Student: The target is a bacterial methylphosphotriester-DNA--protein-cysteine S-methyltransferase, and the binder is a 79-residue minibinder.

Target sequence: MIQNERIIDEYYKMLVEKNSKYEGIFFVGVKTTGIFCRPTCPAKKPKKENCEFFQTAKEATLASYRPCKRCQPVNYSPLS

Starting binder: SRSKEEERREYREFIANFFENKFGGEIAKKLVAKIVKAKSKEEVKKILLEIVGGMISKKIADKYADVFFPPVEMIRKLQ

In silico complex, binder last:
């Protein structure tokens, strides 16, 4: 789980912008739903205080978040 | 009231953890050692292509340089 506040602020900004450049760079866990998403998930943007940021889907899963069915964040290609 | 050394260490660990997750610890150590000295995004991309160019495309190296040069710049500013 990412804990540096400056990095969290940057990733939240990228989440709000749905910046595809950050695809595969971070995942967001939403505390209020228990779901983790890709940066580009089409679902409604959570409030910053409800976000936790992870570098991998595995980290988010280990933190007890479940994958979002809308954006399917566990879809990883080893050749990408 | 974190010290500059603590902040610098946090940025270095953030970069190291990302590359360790992607390439493993030995490759990550080589990347971090060179990348933290980079003075531009172009240098980060060059280092990535030198060390892991057989594992990632030029497009992906460019993407990583864009994401990870700002934390490198912060490490330098804290010195």
């Amino acid at each position: 789980m990412i804990q540096n506040e400056r990095i969290i602020d940057e990733y939240y900004k990228m989440l709000v912008e749905k910046n595809s450049k950050y695809e595969g760079i971070f995942f967001v866990g939403v505390k209020t739903t228990g779901i983790f998403c890709r940066p580009t998930c089409p679902a409604k943007k959570p409030k910053k205080e409800n976000c936790e940021f992870f570098q991998t889907a595995k980290e988010a899963t280990l933190a007890s978040y479940r994958p979002c069915k809308r954006c399917q964040p566990v879809n990883y290609s080893p050749l990408s | 009231s974190r010290s500059k050394e603590e902040e610098r260490r946090e940025y270095r660990e953030f970069i190291a953890n990302f590359f360790e997750n992607k390439f493993g610890g030995e490759i990550a150590k080589k990347l971090v050692a060179k990348i933290v000295k980079a003075k531009s995004k172009e240098e980060v991309k060059k280092i990535l292509l030198e060390i892991v160019g057989g594992m990632i495309s030029k497009k992906i190296a460019d993407k990583y340089a864009d994401v990870f040069f700002p934390p490198v710049e912060m490490i330098r500013k804290l010195q």

Where do they meet?

Tutor: The site spans helix and loop residues of the target, including nonpolar Ile7 and Ile25 and charged Arg6 and Lys21. The binder faces it with helices 1 and 4. All structures and binding changes here are computed predictions, not measurements.

Student: With the starting binder as the template, does changing Glu7 to Lys and Phe14 to Glu favour or disfavour binding?

Tutor: It strongly disfavours predicted binding, leaving no reliable pose. In the template's helix 1, Glu7 forms a salt bridge with target Arg6, while Phe14 rests against target Ile7, Tyr11 and Gln55. Charge repulsion and a carboxylate in a nonpolar patch could both hurt.

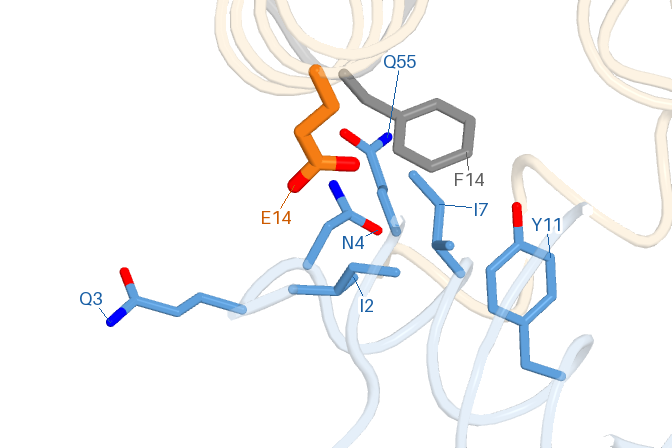
Binder Phe14 to Glu is overlaid on the earlier pose near target Ile7, Tyr11 and Gln55, with the old side chain gray, the new orange and target residues blue. Throughout, dashed lines are the polar contacts of just the one model drawn; the discussion ignores those that don't recur across predictions.

Student: Is Arg2 to Tyr with Lys22 to Ser a gain or a loss?

Tutor: A large predicted loss, with no dependable placement. Binder Arg2, in a loop, only grazes target Asn4, while Lys22 in helix 1 hydrogen-bonds to the backbone of target Gly24. These contacts do not reveal which change is responsible.

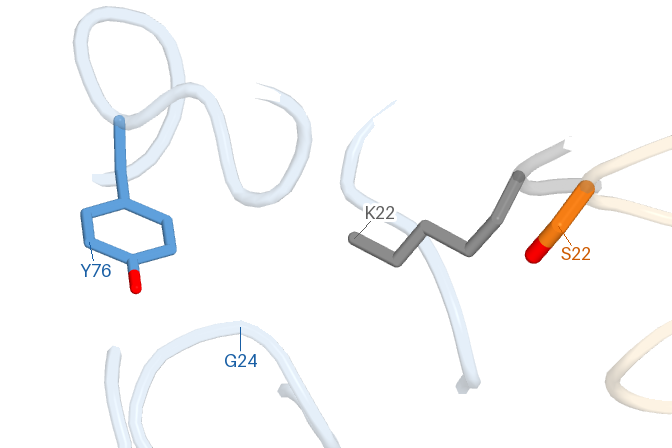
Binder Lys22 to Ser is shown with target Gly24 and Tyr76.

Student: Does Glu7 to Tyr with Val67 to Glu make a weaker or stronger partner?

Tutor: Much weaker in the prediction, and the pose is uncertain. Tyrosine cannot keep the salt bridge to target Arg6, and glutamate puts a charge where Val67, in helix 4, meets target Tyr22 and Ile25. Either could be costly.

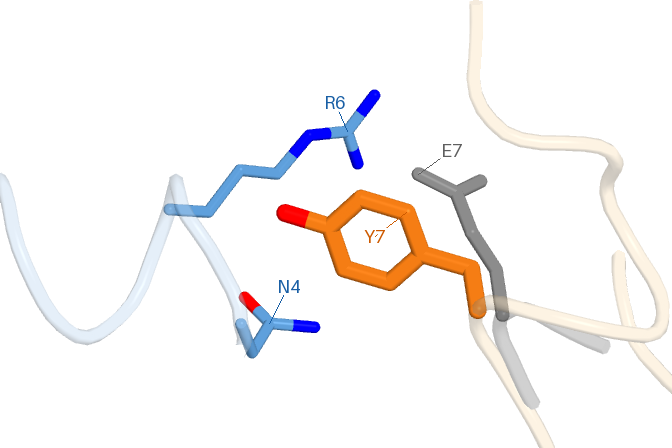
Binder Glu7 to Tyr is overlaid on the earlier pose beside target Asn4 and Arg6.

Student: True or false: with Val67 to Ala and Pro71 to His, the binder binds less well than the template.

Tutor: False; it is predicted to bind far better, and becomes the template. Ala67 keeps contact with target Ile25 but leaves Tyr22. His71 hydrogen-bonds to target Glu10, where proline has no steady partner. Replacing proline may also suit helix 4, though this variant alone cannot divide the credit.

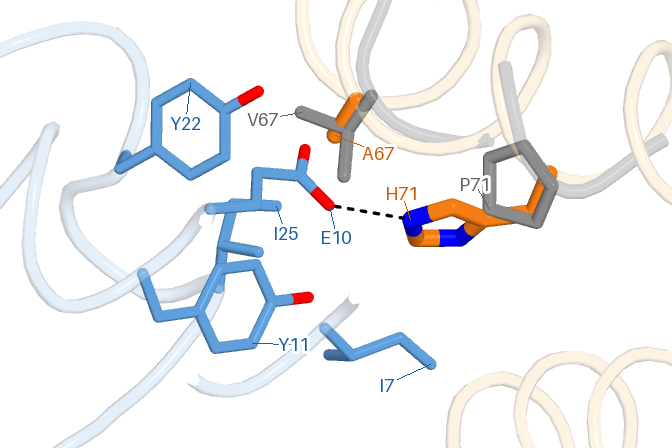
Binder Val67 to Ala and Pro71 to His are shown with target Glu10, Tyr22 and Ile25.

Student: Does returning Ala67 to Val, by itself, favour binding?

Tutor: It disfavours predicted binding. Yet valine adds contacts with target Lys21 and Tyr22, and binder His71 gains one with target Ile7. More contact need not mean a better fit, and the smaller residue seems to suit this template.

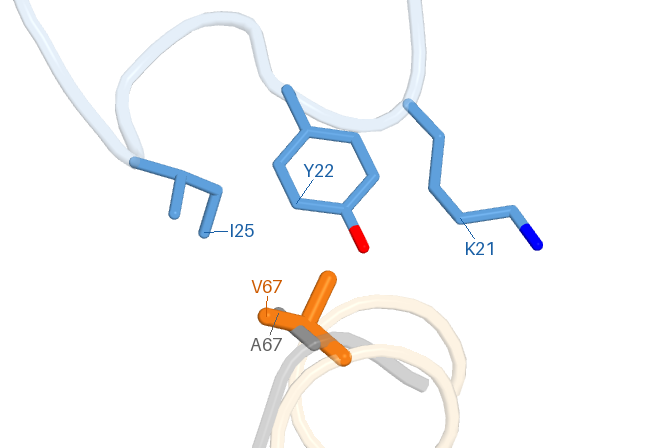
Binder Ala67 to Val is shown with target Lys21, Tyr22 and Ile25.

Student: Is Asp66 to Asn with Ala67 to Gly a gain or a loss?

Tutor: A large computed loss. Binder position 66 only brushes the target either way, but Gly67 gives up the packing against target Ile25, and binder Lys22 loses its bond to target Gly24. Glycine may both leave a gap and loosen the helix.

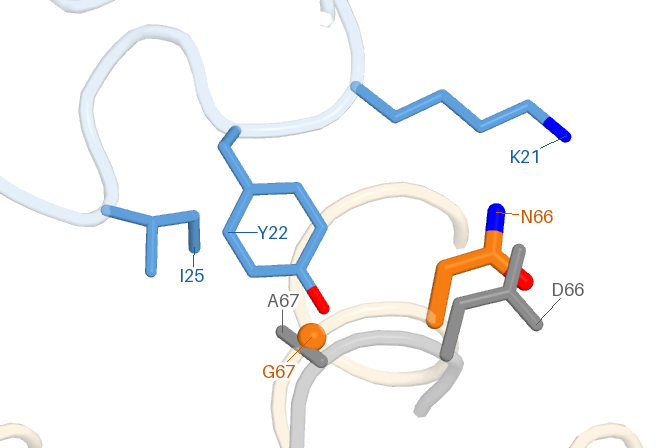
Binder Asp66 to Asn and Ala67 to Gly are shown with target Lys21, Tyr22 and Ile25.

Student: Is the Tyr64 to His variant a weaker or stronger partner?

Tutor: Far weaker, as modelled. Tyr64 in helix 4 lies against target Ile25, which the smaller, more polar histidine hardly reaches. Binder Lys63 also loses target Glu23 and Ile25, and binder Lys22 loses target Gly24, so the larger ring probably supports surrounding contacts.

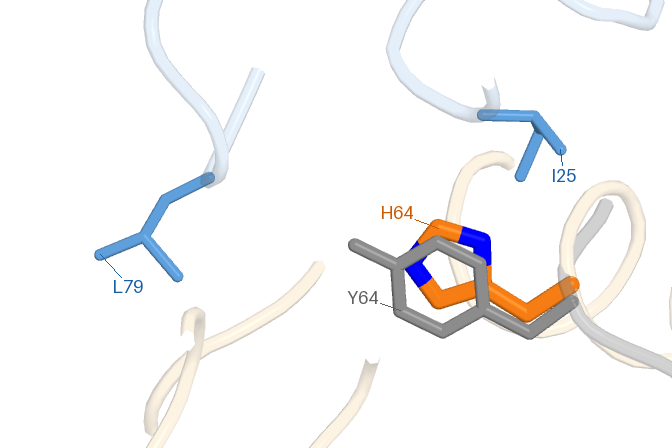
Binder Tyr64 to His is shown with target Ile25 and Leu79.

Student: True or false: Asn21 to Gln, Ala67 to Val and His71 to Met together weaken binding.

Tutor: True; predicted binding falls sharply. Gln21 in helix 1 adds hydrogen bonds to target Thr56 and Glu59, and Val67 reaches target Tyr22, but Met71 trades the bond to target Glu10 for contact with Ile7. Valine alone already sets this template back, and the missing bond may add to that.

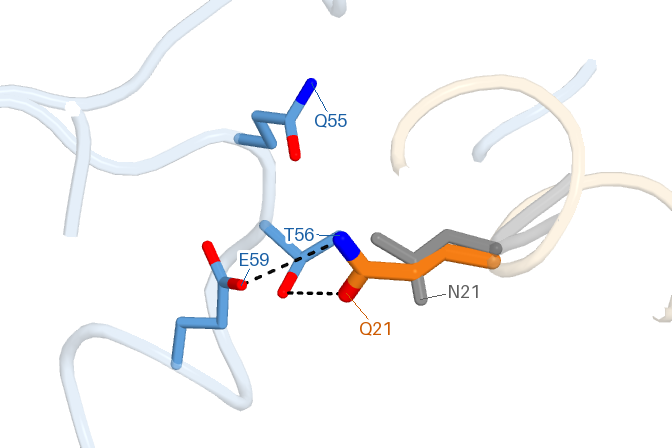
Binder Asn21 to Gln is shown with target Gln55, Thr56 and Glu59.

Student: Does Phe14 to Met favour or disfavour binding?

Tutor: It does neither in the prediction, so the template stays. Methionine, also nonpolar, keeps the contacts with target Ile2, Ile7, Tyr11 and Gln55, suggesting that a ring is unnecessary. The bond from binder Lys22 to target Gly24 disappears without evident cost.

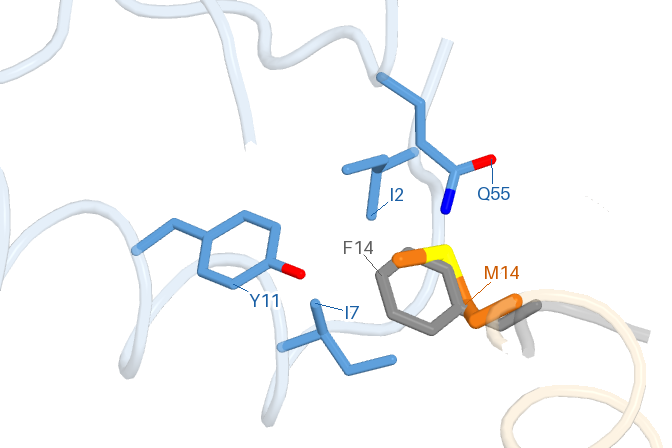
Binder Phe14 to Met is shown with target Ile2, Ile7, Tyr11 and Gln55.

Student: Are Glu10 to Ser, Ile60 to Val and Lys63 to Arg in the binder a gain or a loss?

Tutor: A predicted loss. Ser10 keeps a hydrogen bond to target Asn4. In helix 4, Val60 settles against target Leu79 and Ser80, while Arg63 gains a bond to target Tyr76 but leaves Ile25. That departure might matter, but the contacts give no clear explanation.

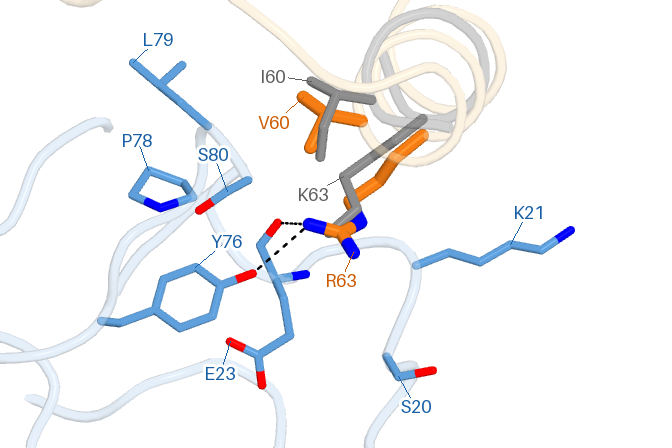
Binder Lys63 to Arg and Ile60 to Val are shown with target Lys21, Glu23, Tyr76, Leu79 and Ser80.

Student: Is the Phe14 to Val variant a weaker or stronger partner?

Tutor: Stronger, by prediction, and it becomes the template. Val14 stops packing against target Tyr11 and Gln55, but keeps Ile2, Ile7 and the backbone hydrogen bond to Gln55. Binder Glu7 and Glu10 gain contacts with target Asn4, and binder Phe68 with target Ile25, although binder Lys22 loses its bond. A compact side chain may let both helices seat better.

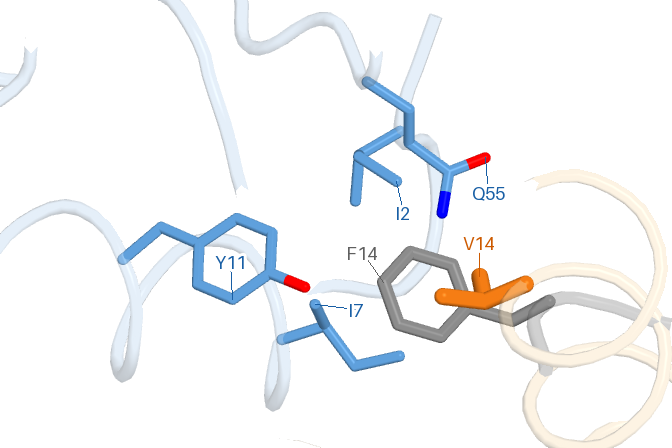
Binder Phe14 to Val is shown with target Ile2, Ile7, Tyr11 and Gln55.

Student: True or false: with Val14 to Met, Lys63 to Ile and Ala67 to Tyr, binding falls below the template's.

Tutor: True; it is predicted to be far poorer, with no trustworthy pose. Methionine at 14 is tolerated earlier, so suspicion falls more on the others. Isoleucine cannot replace the hydrogen bond from Lys63 to the backbone of target Glu23, and tyrosine may crowd target Ile25.

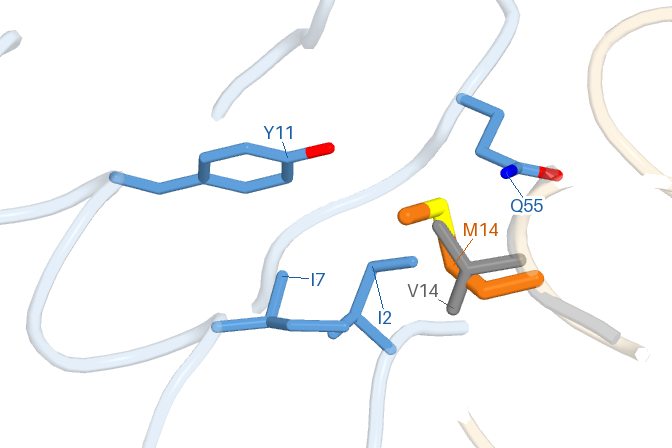
Binder Val14 to Met is shown with target Ile2, Ile7, Tyr11 and Gln55.

Student: Does Ile60 to Leu with His71 to Met favour binding?

Tutor: It disfavours modelled binding. Leu60 keeps target Leu79 but loses Ser80, and Met71 keeps target Ile7 but cannot hydrogen-bond to Glu10. Some contacts with target Asn4 also go. Both Met71 variants fare worse, hinting that histidine's bond matters, though neither isolates it.

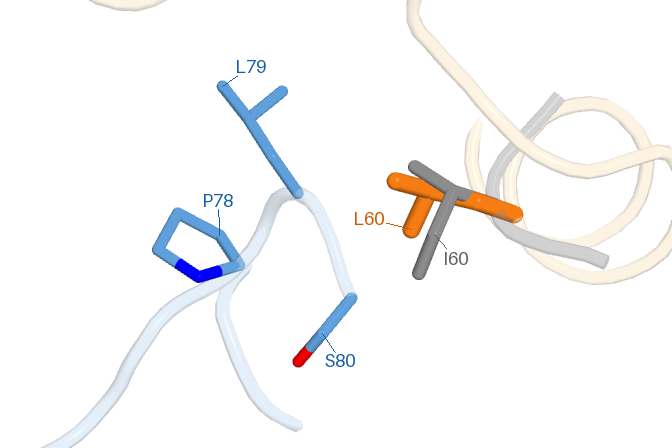
Binder Ile60 to Leu is shown with target Pro78, Leu79 and Ser80.

Student: Is combining Met55 to Arg, Tyr64 to Phe and Ala67 to Val a gain or a loss?

Tutor: A predicted gain, and all three enter the template. Binder loop position 55 only skims target Leu79, before and after. Phe64 holds target Ile25 without the hydroxyl, and Val67 spans target Lys21, Tyr22 and Ile25. Since valine alone hurts an earlier template, its effect may depend on its surroundings, or the other changes may outweigh it.

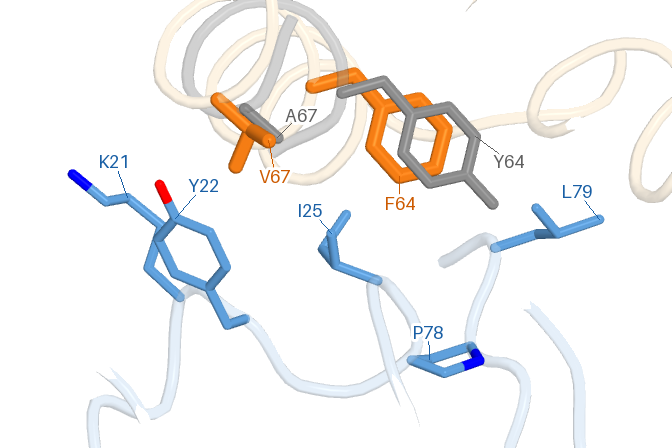
Binder Ala67 to Val and Tyr64 to Phe are shown with target Lys21, Tyr22 and Ile25.

Student: Does Glu13 to Asn with Gly53 to Pro make a weaker or stronger partner?

Tutor: Apparently neither, as computed, and the template stays. Binder positions 13, in helix 1, and 53, in a loop, have no lasting target contact before or after, which probably explains the tolerance.

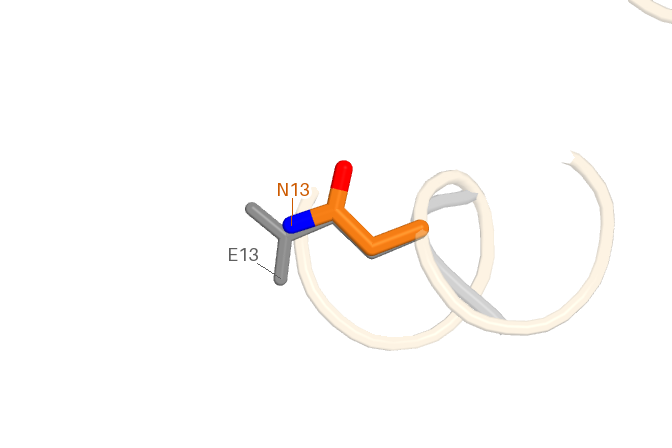
Binder Glu13 to Asn is shown, with no target residue near enough to draw.

Student: True or false: Glu13 to Asn, Phe23 to Leu and Gly25 to Pro in the binder weaken binding.

Tutor: False; it is expected to bind about as well, and the template stays. Binder positions 13 and 25 remain off the interface, while Leu23 touches target Leu79 as phenylalanine does. Either nonpolar side chain seems adequate there.

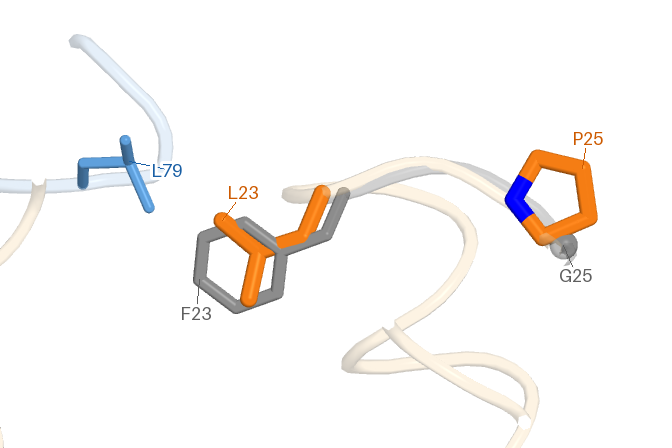
Binder Phe23 to Leu and Gly25 to Pro are shown with target Leu79.

Student: Which design is best overall?

Tutor: The template carrying Phe14 to Val, Met55 to Arg, Tyr64 to Phe and Pro71 to His, with position 67 back at valine. Its predicted binding is far better than the start's, and its interface is modelled with confidence.

Final binder: SRSKEEERREYREVIANFFENKFGGEIAKKLVAKIVKAKSKEEVKKILLEIVGGRISKKIADKFADVFFPHVEMIRKLQ

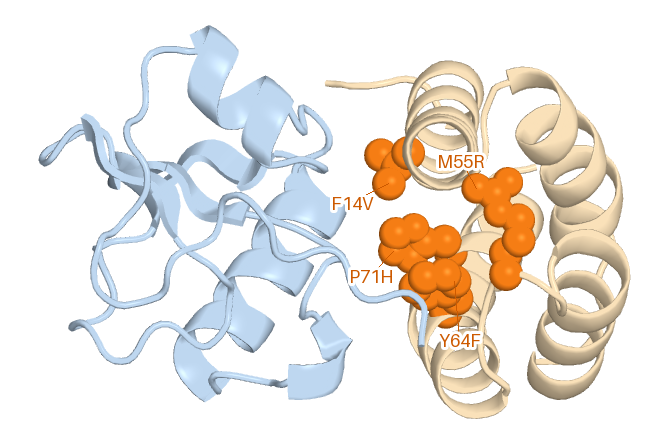
The final complex shows the target in pale blue and the binder in pale orange, with side chains that differ from the start as orange spheres.

Student: What does this target want from a binder?

Tutor: On helix 1, the predictions favour an acidic residue at 7 facing target Arg6 and a compact nonpolar one at 14 against target Ile2 and Ile7. On helix 4, they favour Phe or Tyr at 64 and, depending on context, Ala or Val at 67, both against target Ile25. The best design also has Ile60 beside target Leu79, Lys63 bonding to the backbone of target Glu23, and His71 bonding to target Glu10, though none is changed alone.

The predictions argue against histidine at 64. With less certainty, because the changes come in groups, they also discourage glutamate at 14 or 67, glycine or tyrosine at 67, methionine at 71, and losing the acid at 7.